The target was a STAS/SEC14 domain-containing protein from Chondromyces apiculatus DSM 436, possibly a single domain of it.

Target sequence: MREIYRSDYNVIAVDDERRLVRRTRTALPYPSFAEIGDIMEEMMRALGTLDRARHVQLADVRLGPPRNDAAFEQFIAPFTQQLYRGFRRCAILVKTHAGRLQFTRILNHGGYEHVQVHLDEVTAMAWLLSPSIPPRPPR

Starting minibinder: MSDEDRERYEELREQQREVRRRLFSRLDDLDEDDILRWVPETRPHYELFGEFEEAMAAGDLAAAAAVVERLRQ

All structures and binding outcomes here were computed, and none was measured.

## Trial 1

D28P/Y46P was predicted to bind far worse than the starting design, and the model could not place it reliably. Binder D28, in helix 1, had hydrogen-bonded to the backbone of target F33 and A34, and Y46, in helix 2, to that of target F75. Proline can make neither bond and probably distorted the helices.

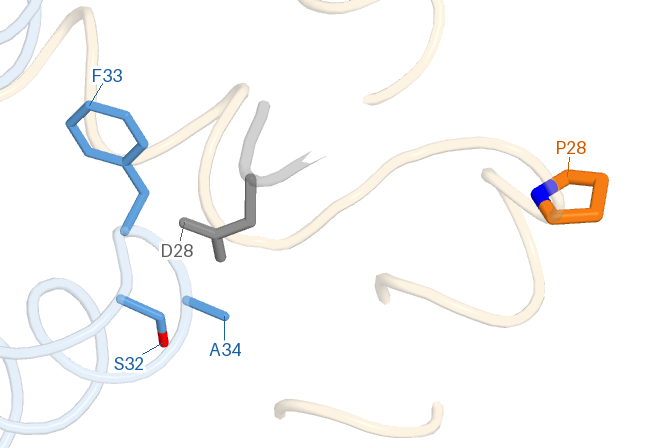
D28P overlaid on the earlier pose near target S32, F33 and A34, with the old side chain gray, the new one orange and target residues blue. The close-ups each come from a single predicted structure, whose polar contacts are dashed; some don't hold up in repeat predictions, and the text doesn't count them.

## Trial 2

F24V/E32H brought a large predicted loss, with no dependable pose. Binder F24 had nestled among target F33, A34, G37, F75 and F79, while E32 only skimmed the target. Shrinking the ring to valine seemed the likelier cause, though the mutations were not separated.

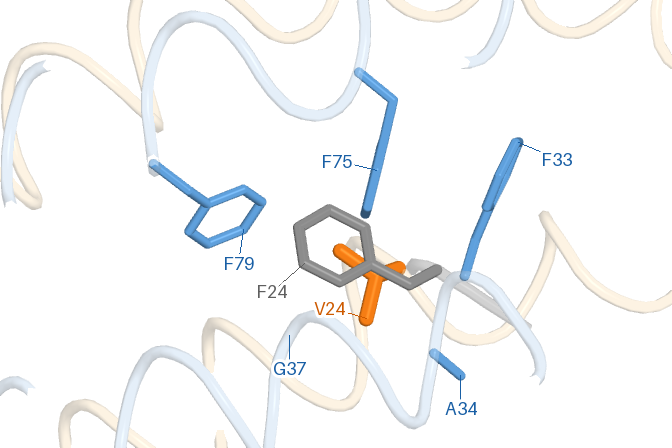
F24V with target F33, A34, G37, F75 and F79.

## Trial 3

With A57E, computed binding went up, making this the best design so far. The alanine in helix 2 had only grazed target G48. Glutamate lay against it and formed salt bridges with target R52 and R85, which probably outweighed the loss of binder R13's bridge to target E41.

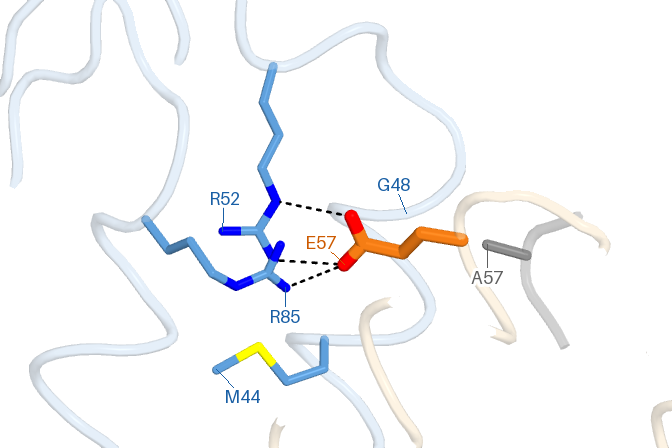
A57E with target M44, G48, R52 and R85.

## Trial 4

E10Q/R20I/L27Q/E53D was far less likely to bind, by the model, and its placement was uncertain. The mutations removed the charges pairing binder E10 with target R45 and binder R20 with target D38 and E41. They also put a polar group where L27 had met target F33 and F75, and shortened the side chain touching target M44. Any of these could have contributed.

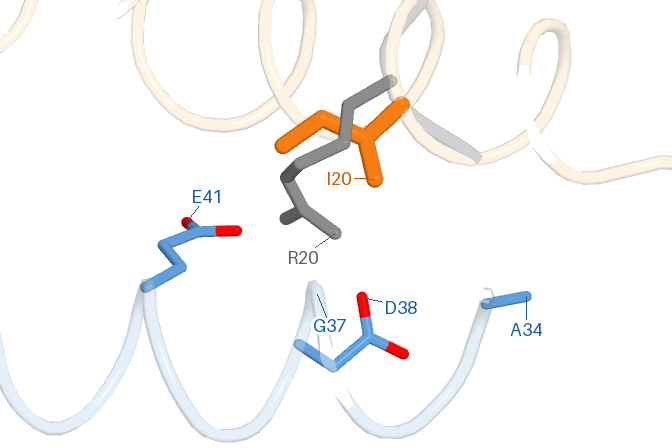
R20I overlaid on the earlier pose, with target A34, G37, D38 and E41.

## Trial 5

Computed binding fell sharply with F24V/I35Q. Valine still touched target F33, A34 and F75 but no longer reached G37 or F79. Binder Q35 kept target F33 and lost A71, and binder Y46 lost its hydrogen bond. As in trial 2, valine seemed too small for this hydrophobic patch.

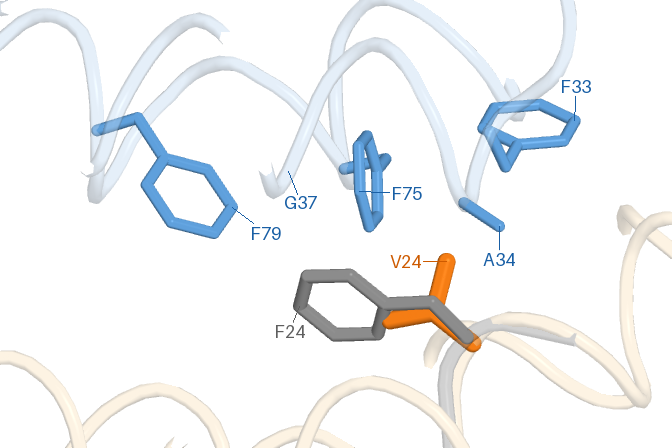
F24V beside target F33, A34, G37, F75 and F79.

## Trial 6

E10K/E57K was predicted to bind worse. Binder E10's salt bridge to target R45 disappeared, as did E57's to target R52 and R85. K10 made no lasting contact and K57 only brushed target G48, consistent with lysines being unwelcome near arginines.

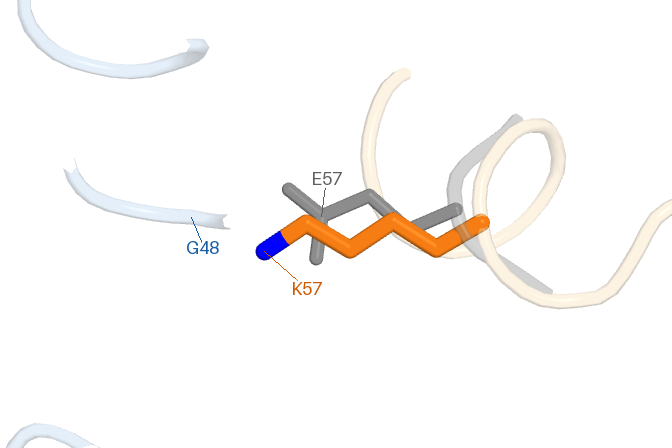
E57K near target G48, with the old binder superimposed on the new pose.

## Trial 7

I35R left computed binding about the same and was not kept. Arginine touched target F33 and A71 as isoleucine had, its long hydrocarbon stem probably standing in for the old side chain.

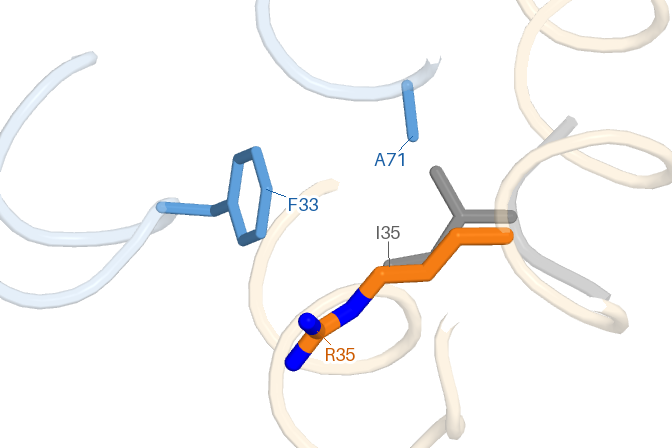
I35R with target F33 and A71.

## Trial 8

R22A/E54I gave a predicted gain and became the best design so far. Binder position 22, in helix 1, stayed clear of the target. Position 54, in helix 2, lay against target R85 before and after, and binder R13 regained contact with target R45. Isoleucine may suit the nonpolar stem of R85, but the contacts did not reveal which mutation helped.

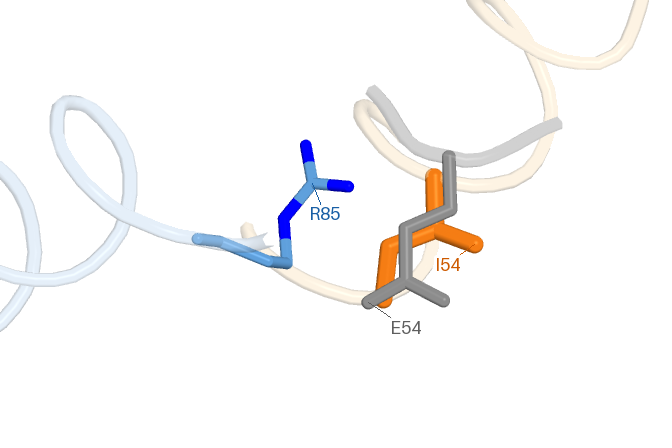
E54I with target R85.

## Trial 9

I35Q made no appreciable difference to predicted binding and was set aside. Glutamine held on to target F33 but not A71. This tolerance pointed to F24V as the main problem in trial 5.

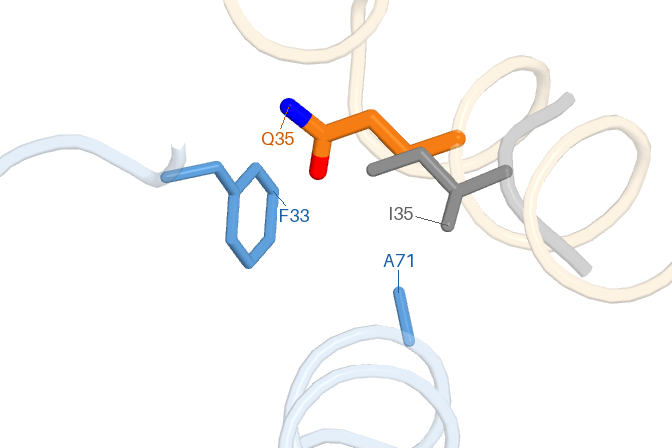
I35Q with target F33 and A71.

## Trial 10

S25D was about as likely to bind, by the model, and was not retained. Both serine and aspartate at this helix 1 position only skirted target A34, so the added charge apparently had little to act on.

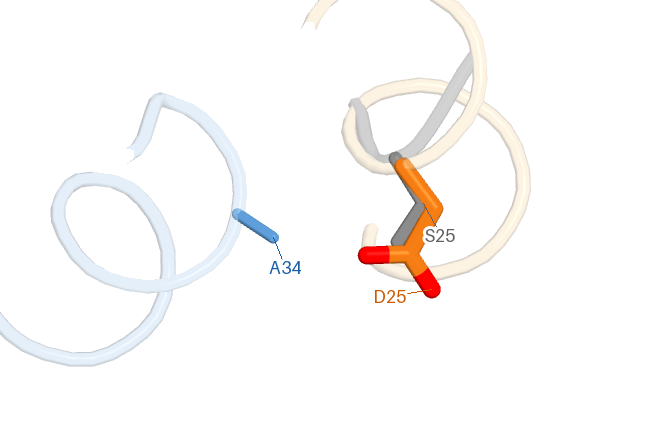
S25D near target A34.

## Trial 11

Computed binding went down with E53Y. Glutamate had rested on target M44, whereas tyrosine lay against target E41 and F79. Binder R17 swapped its salt bridge from target E41 to D38, and binder R13 paired with E41. The ring may have been too bulky to sit by M44, though the contacts did not clearly explain the loss.

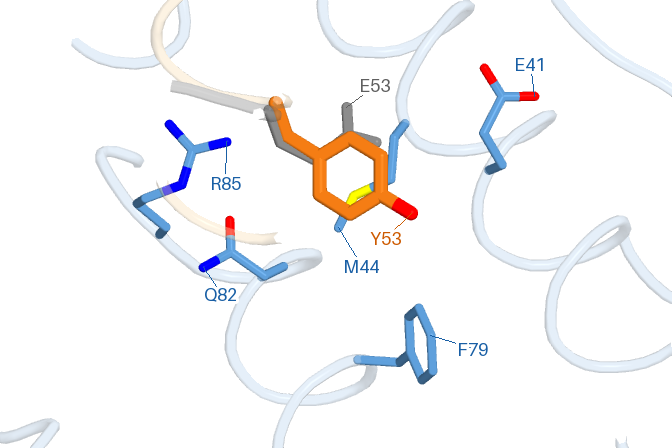
E53Y among target E41, M44, F79, Q82 and R85.

## Trial 12

E10D/F24Y/D28T/G50N produced a large predicted loss, and no reliable pose emerged. It shortened the binder's partner for target R45, added a hydroxyl in the aromatic patch, removed the carboxylate that had bonded to the backbone of target F33 and A34, and added bulk near target Q82. No single cause could be isolated.

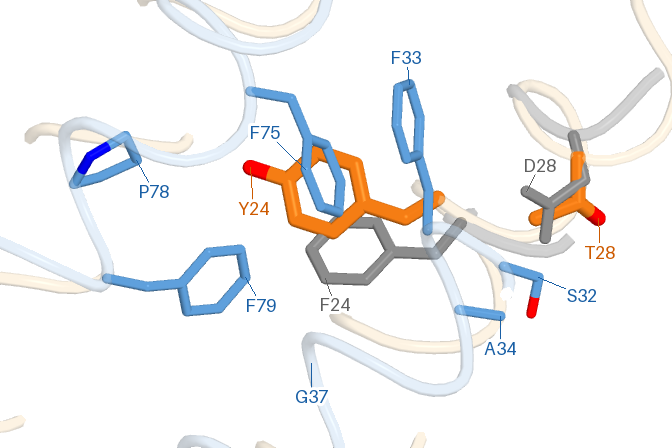
F24Y and D28T with target S32, F33, A34, G37, F75, P78 and F79.

## Trial 13

D28Y was predicted to bind far worse, leaving the model unsure where the binder sat. Aspartate had fitted against target S32 and F33 and hydrogen-bonded to the backbone of F33 and A34, at the start of a target helix. Such sites suit a small, negatively charged acceptor, a role that tyrosine, like proline and threonine earlier, probably could not fill.

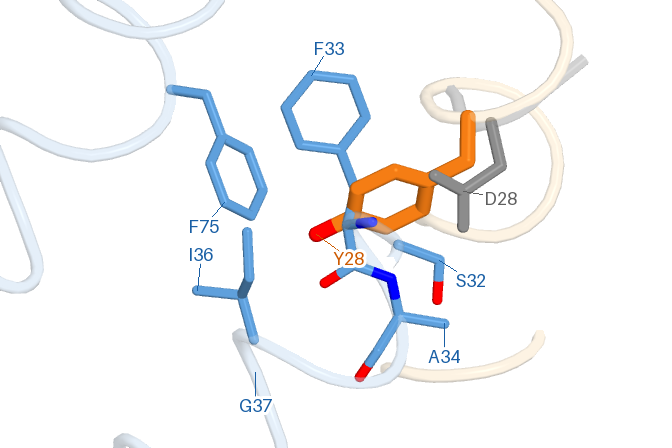
D28Y overlaid on the earlier pose, with target S32, F33, A34, I36, G37 and F75.

## Trial 14

G50T/I54Q was less likely to bind, by the model. Threonine gained a hydrogen bond to target Q82, which glycine had hardly reached, and glutamine still touched target R85. The contacts did not account for the loss, although giving up the hydrophobic isoleucine may have mattered.

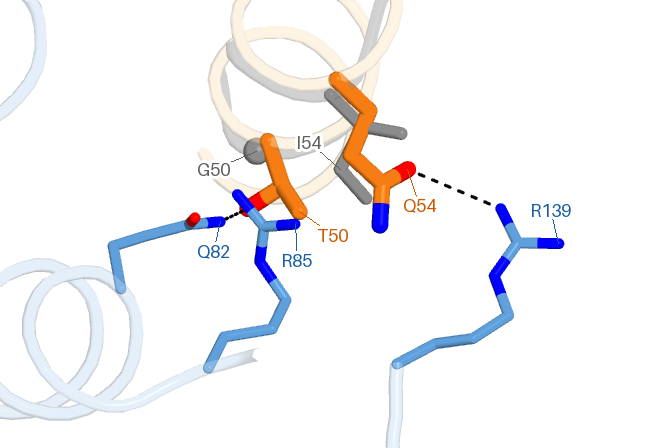
I54Q and G50T with target Q82, R85 and R139.

## Trial 15

I35Q/V39I/Y46M/E53T, all in helix 2, was predicted to bind better and became the best design so far. Binder I39 reached target A71 as well as Q74. M46 gave up tyrosine's hydrogen bond to target F75 and settled against P78 and F79. T53 kept contact with target M44, and Q35 with target F33.

In helix 1, R17 switched from target E41 to D38, moving away from the like charge of R45, while R20 lost its bridge to E41. Since I35Q alone had been neutral, better nonpolar fit from the other mutations was a plausible explanation.

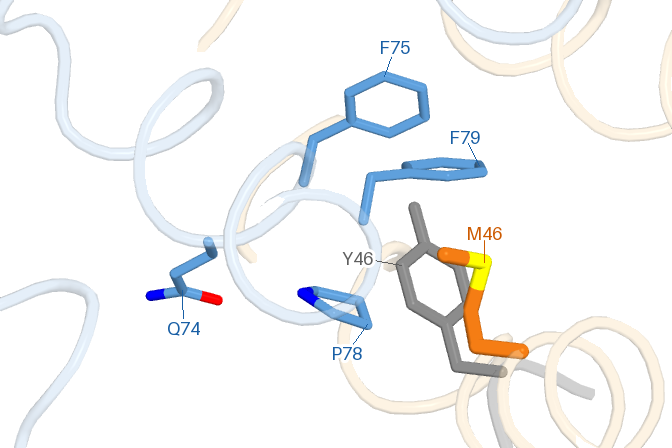
Y46M with target Q74, F75, P78 and F79.

## Trial 16

R17Q/R21E/G50D/E57R caused a steep drop in computed binding, and the pose shifted. Binder positions 17 and 21 lost their salt bridges to target D38, with E21 now facing a like charge. R57 could not pair with target R52 or R85, D50 hardly reached target Q82, and binder E10's bridge to target R45 broke. Mismatched charges on both helices were the likely cause.

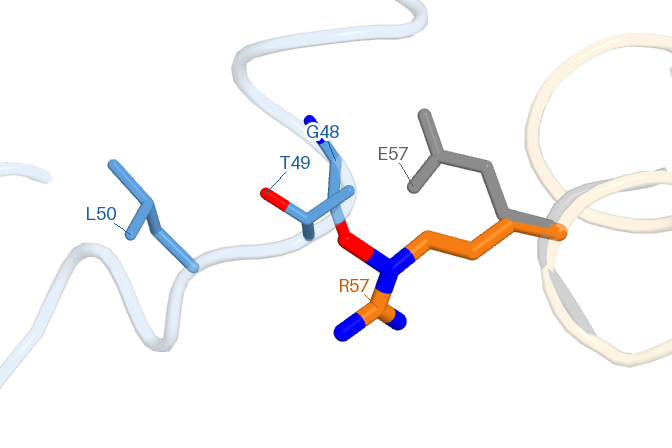
E57R with target G48, T49 and L50, the old binder superimposed on the new pose.

## Trial 17

R20H/F24W came out as a predicted loss. Histidine touched target F79 but lacked arginine's hydrogen bond to the target G37 backbone and its salt bridge to D38. Tryptophan kept target A34, F75 and F79 but lost F33 and G37, and binder R17's bridge to D38 also went. Either mutation could have loosened helix 1.

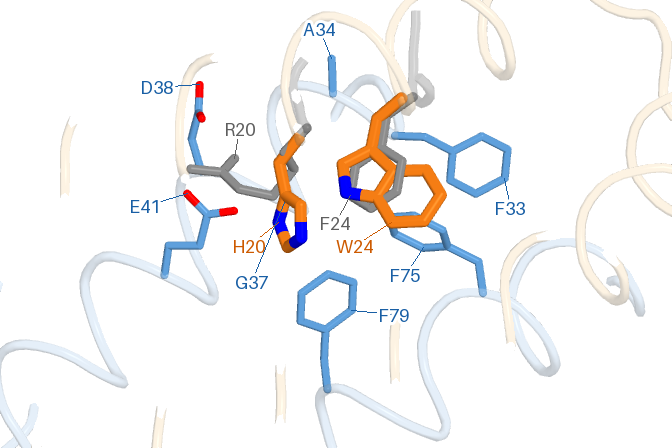
F24W and R20H with target F33, A34, G37, D38, E41, F75 and F79.

## The final design

The best design overall came from trial 15 and carried R22A/I35Q/V39I/Y46M/E53T/I54 in place of the starting residues, the last through E54I, together with A57E. It was predicted to bind far better than the start, with a confidently modelled interface.

Final sequence: MSDEDRERYEELREQQREVRRALFSRLDDLDEDDQLRWIPETRPHMELFGEFTIAMEAGDLAAAAAVVERLRQ

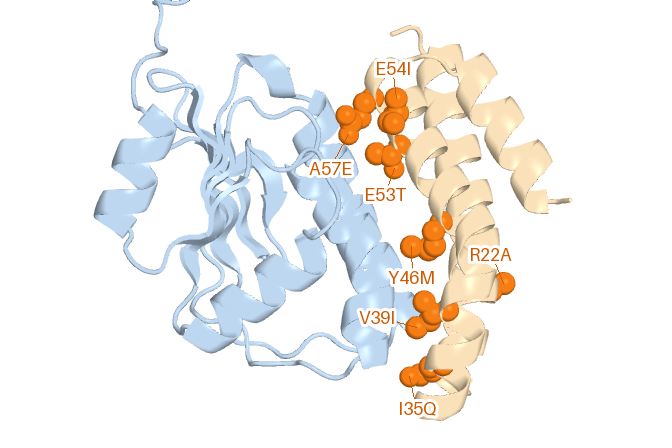
The whole final complex, with the target pale blue, the binder pale orange and side chains that differ from the start as orange spheres.

## What this target wants

The predictions favored phenylalanine at binder position 24, supported by L27, against the target patch of F33, F75 and F79. They also favored aspartate at 28, bonding to the backbone of target F33 and A34. Every variant replacing F24 or D28 fared worse, although only D28Y was tested alone.

Around that core, the model preferred complementary charges: binder arginines at 17, 20 and 21 facing target D38, and glutamates at 10 and 57 facing target R45 and R52/R85, respectively. The evidence was most direct for E57.

On helix 2, the favored set was I39 by target A71 and Q74, M46 by P78 and F79, T53 by M44 and I54 by R85, though each arrived with other mutations. Binder positions 25 and 35 tolerated the changes tried. The predictions argued against helical prolines, tyrosine at 28 or 53, resizing F24, and placing like charges opposite the target's D38 or its arginines.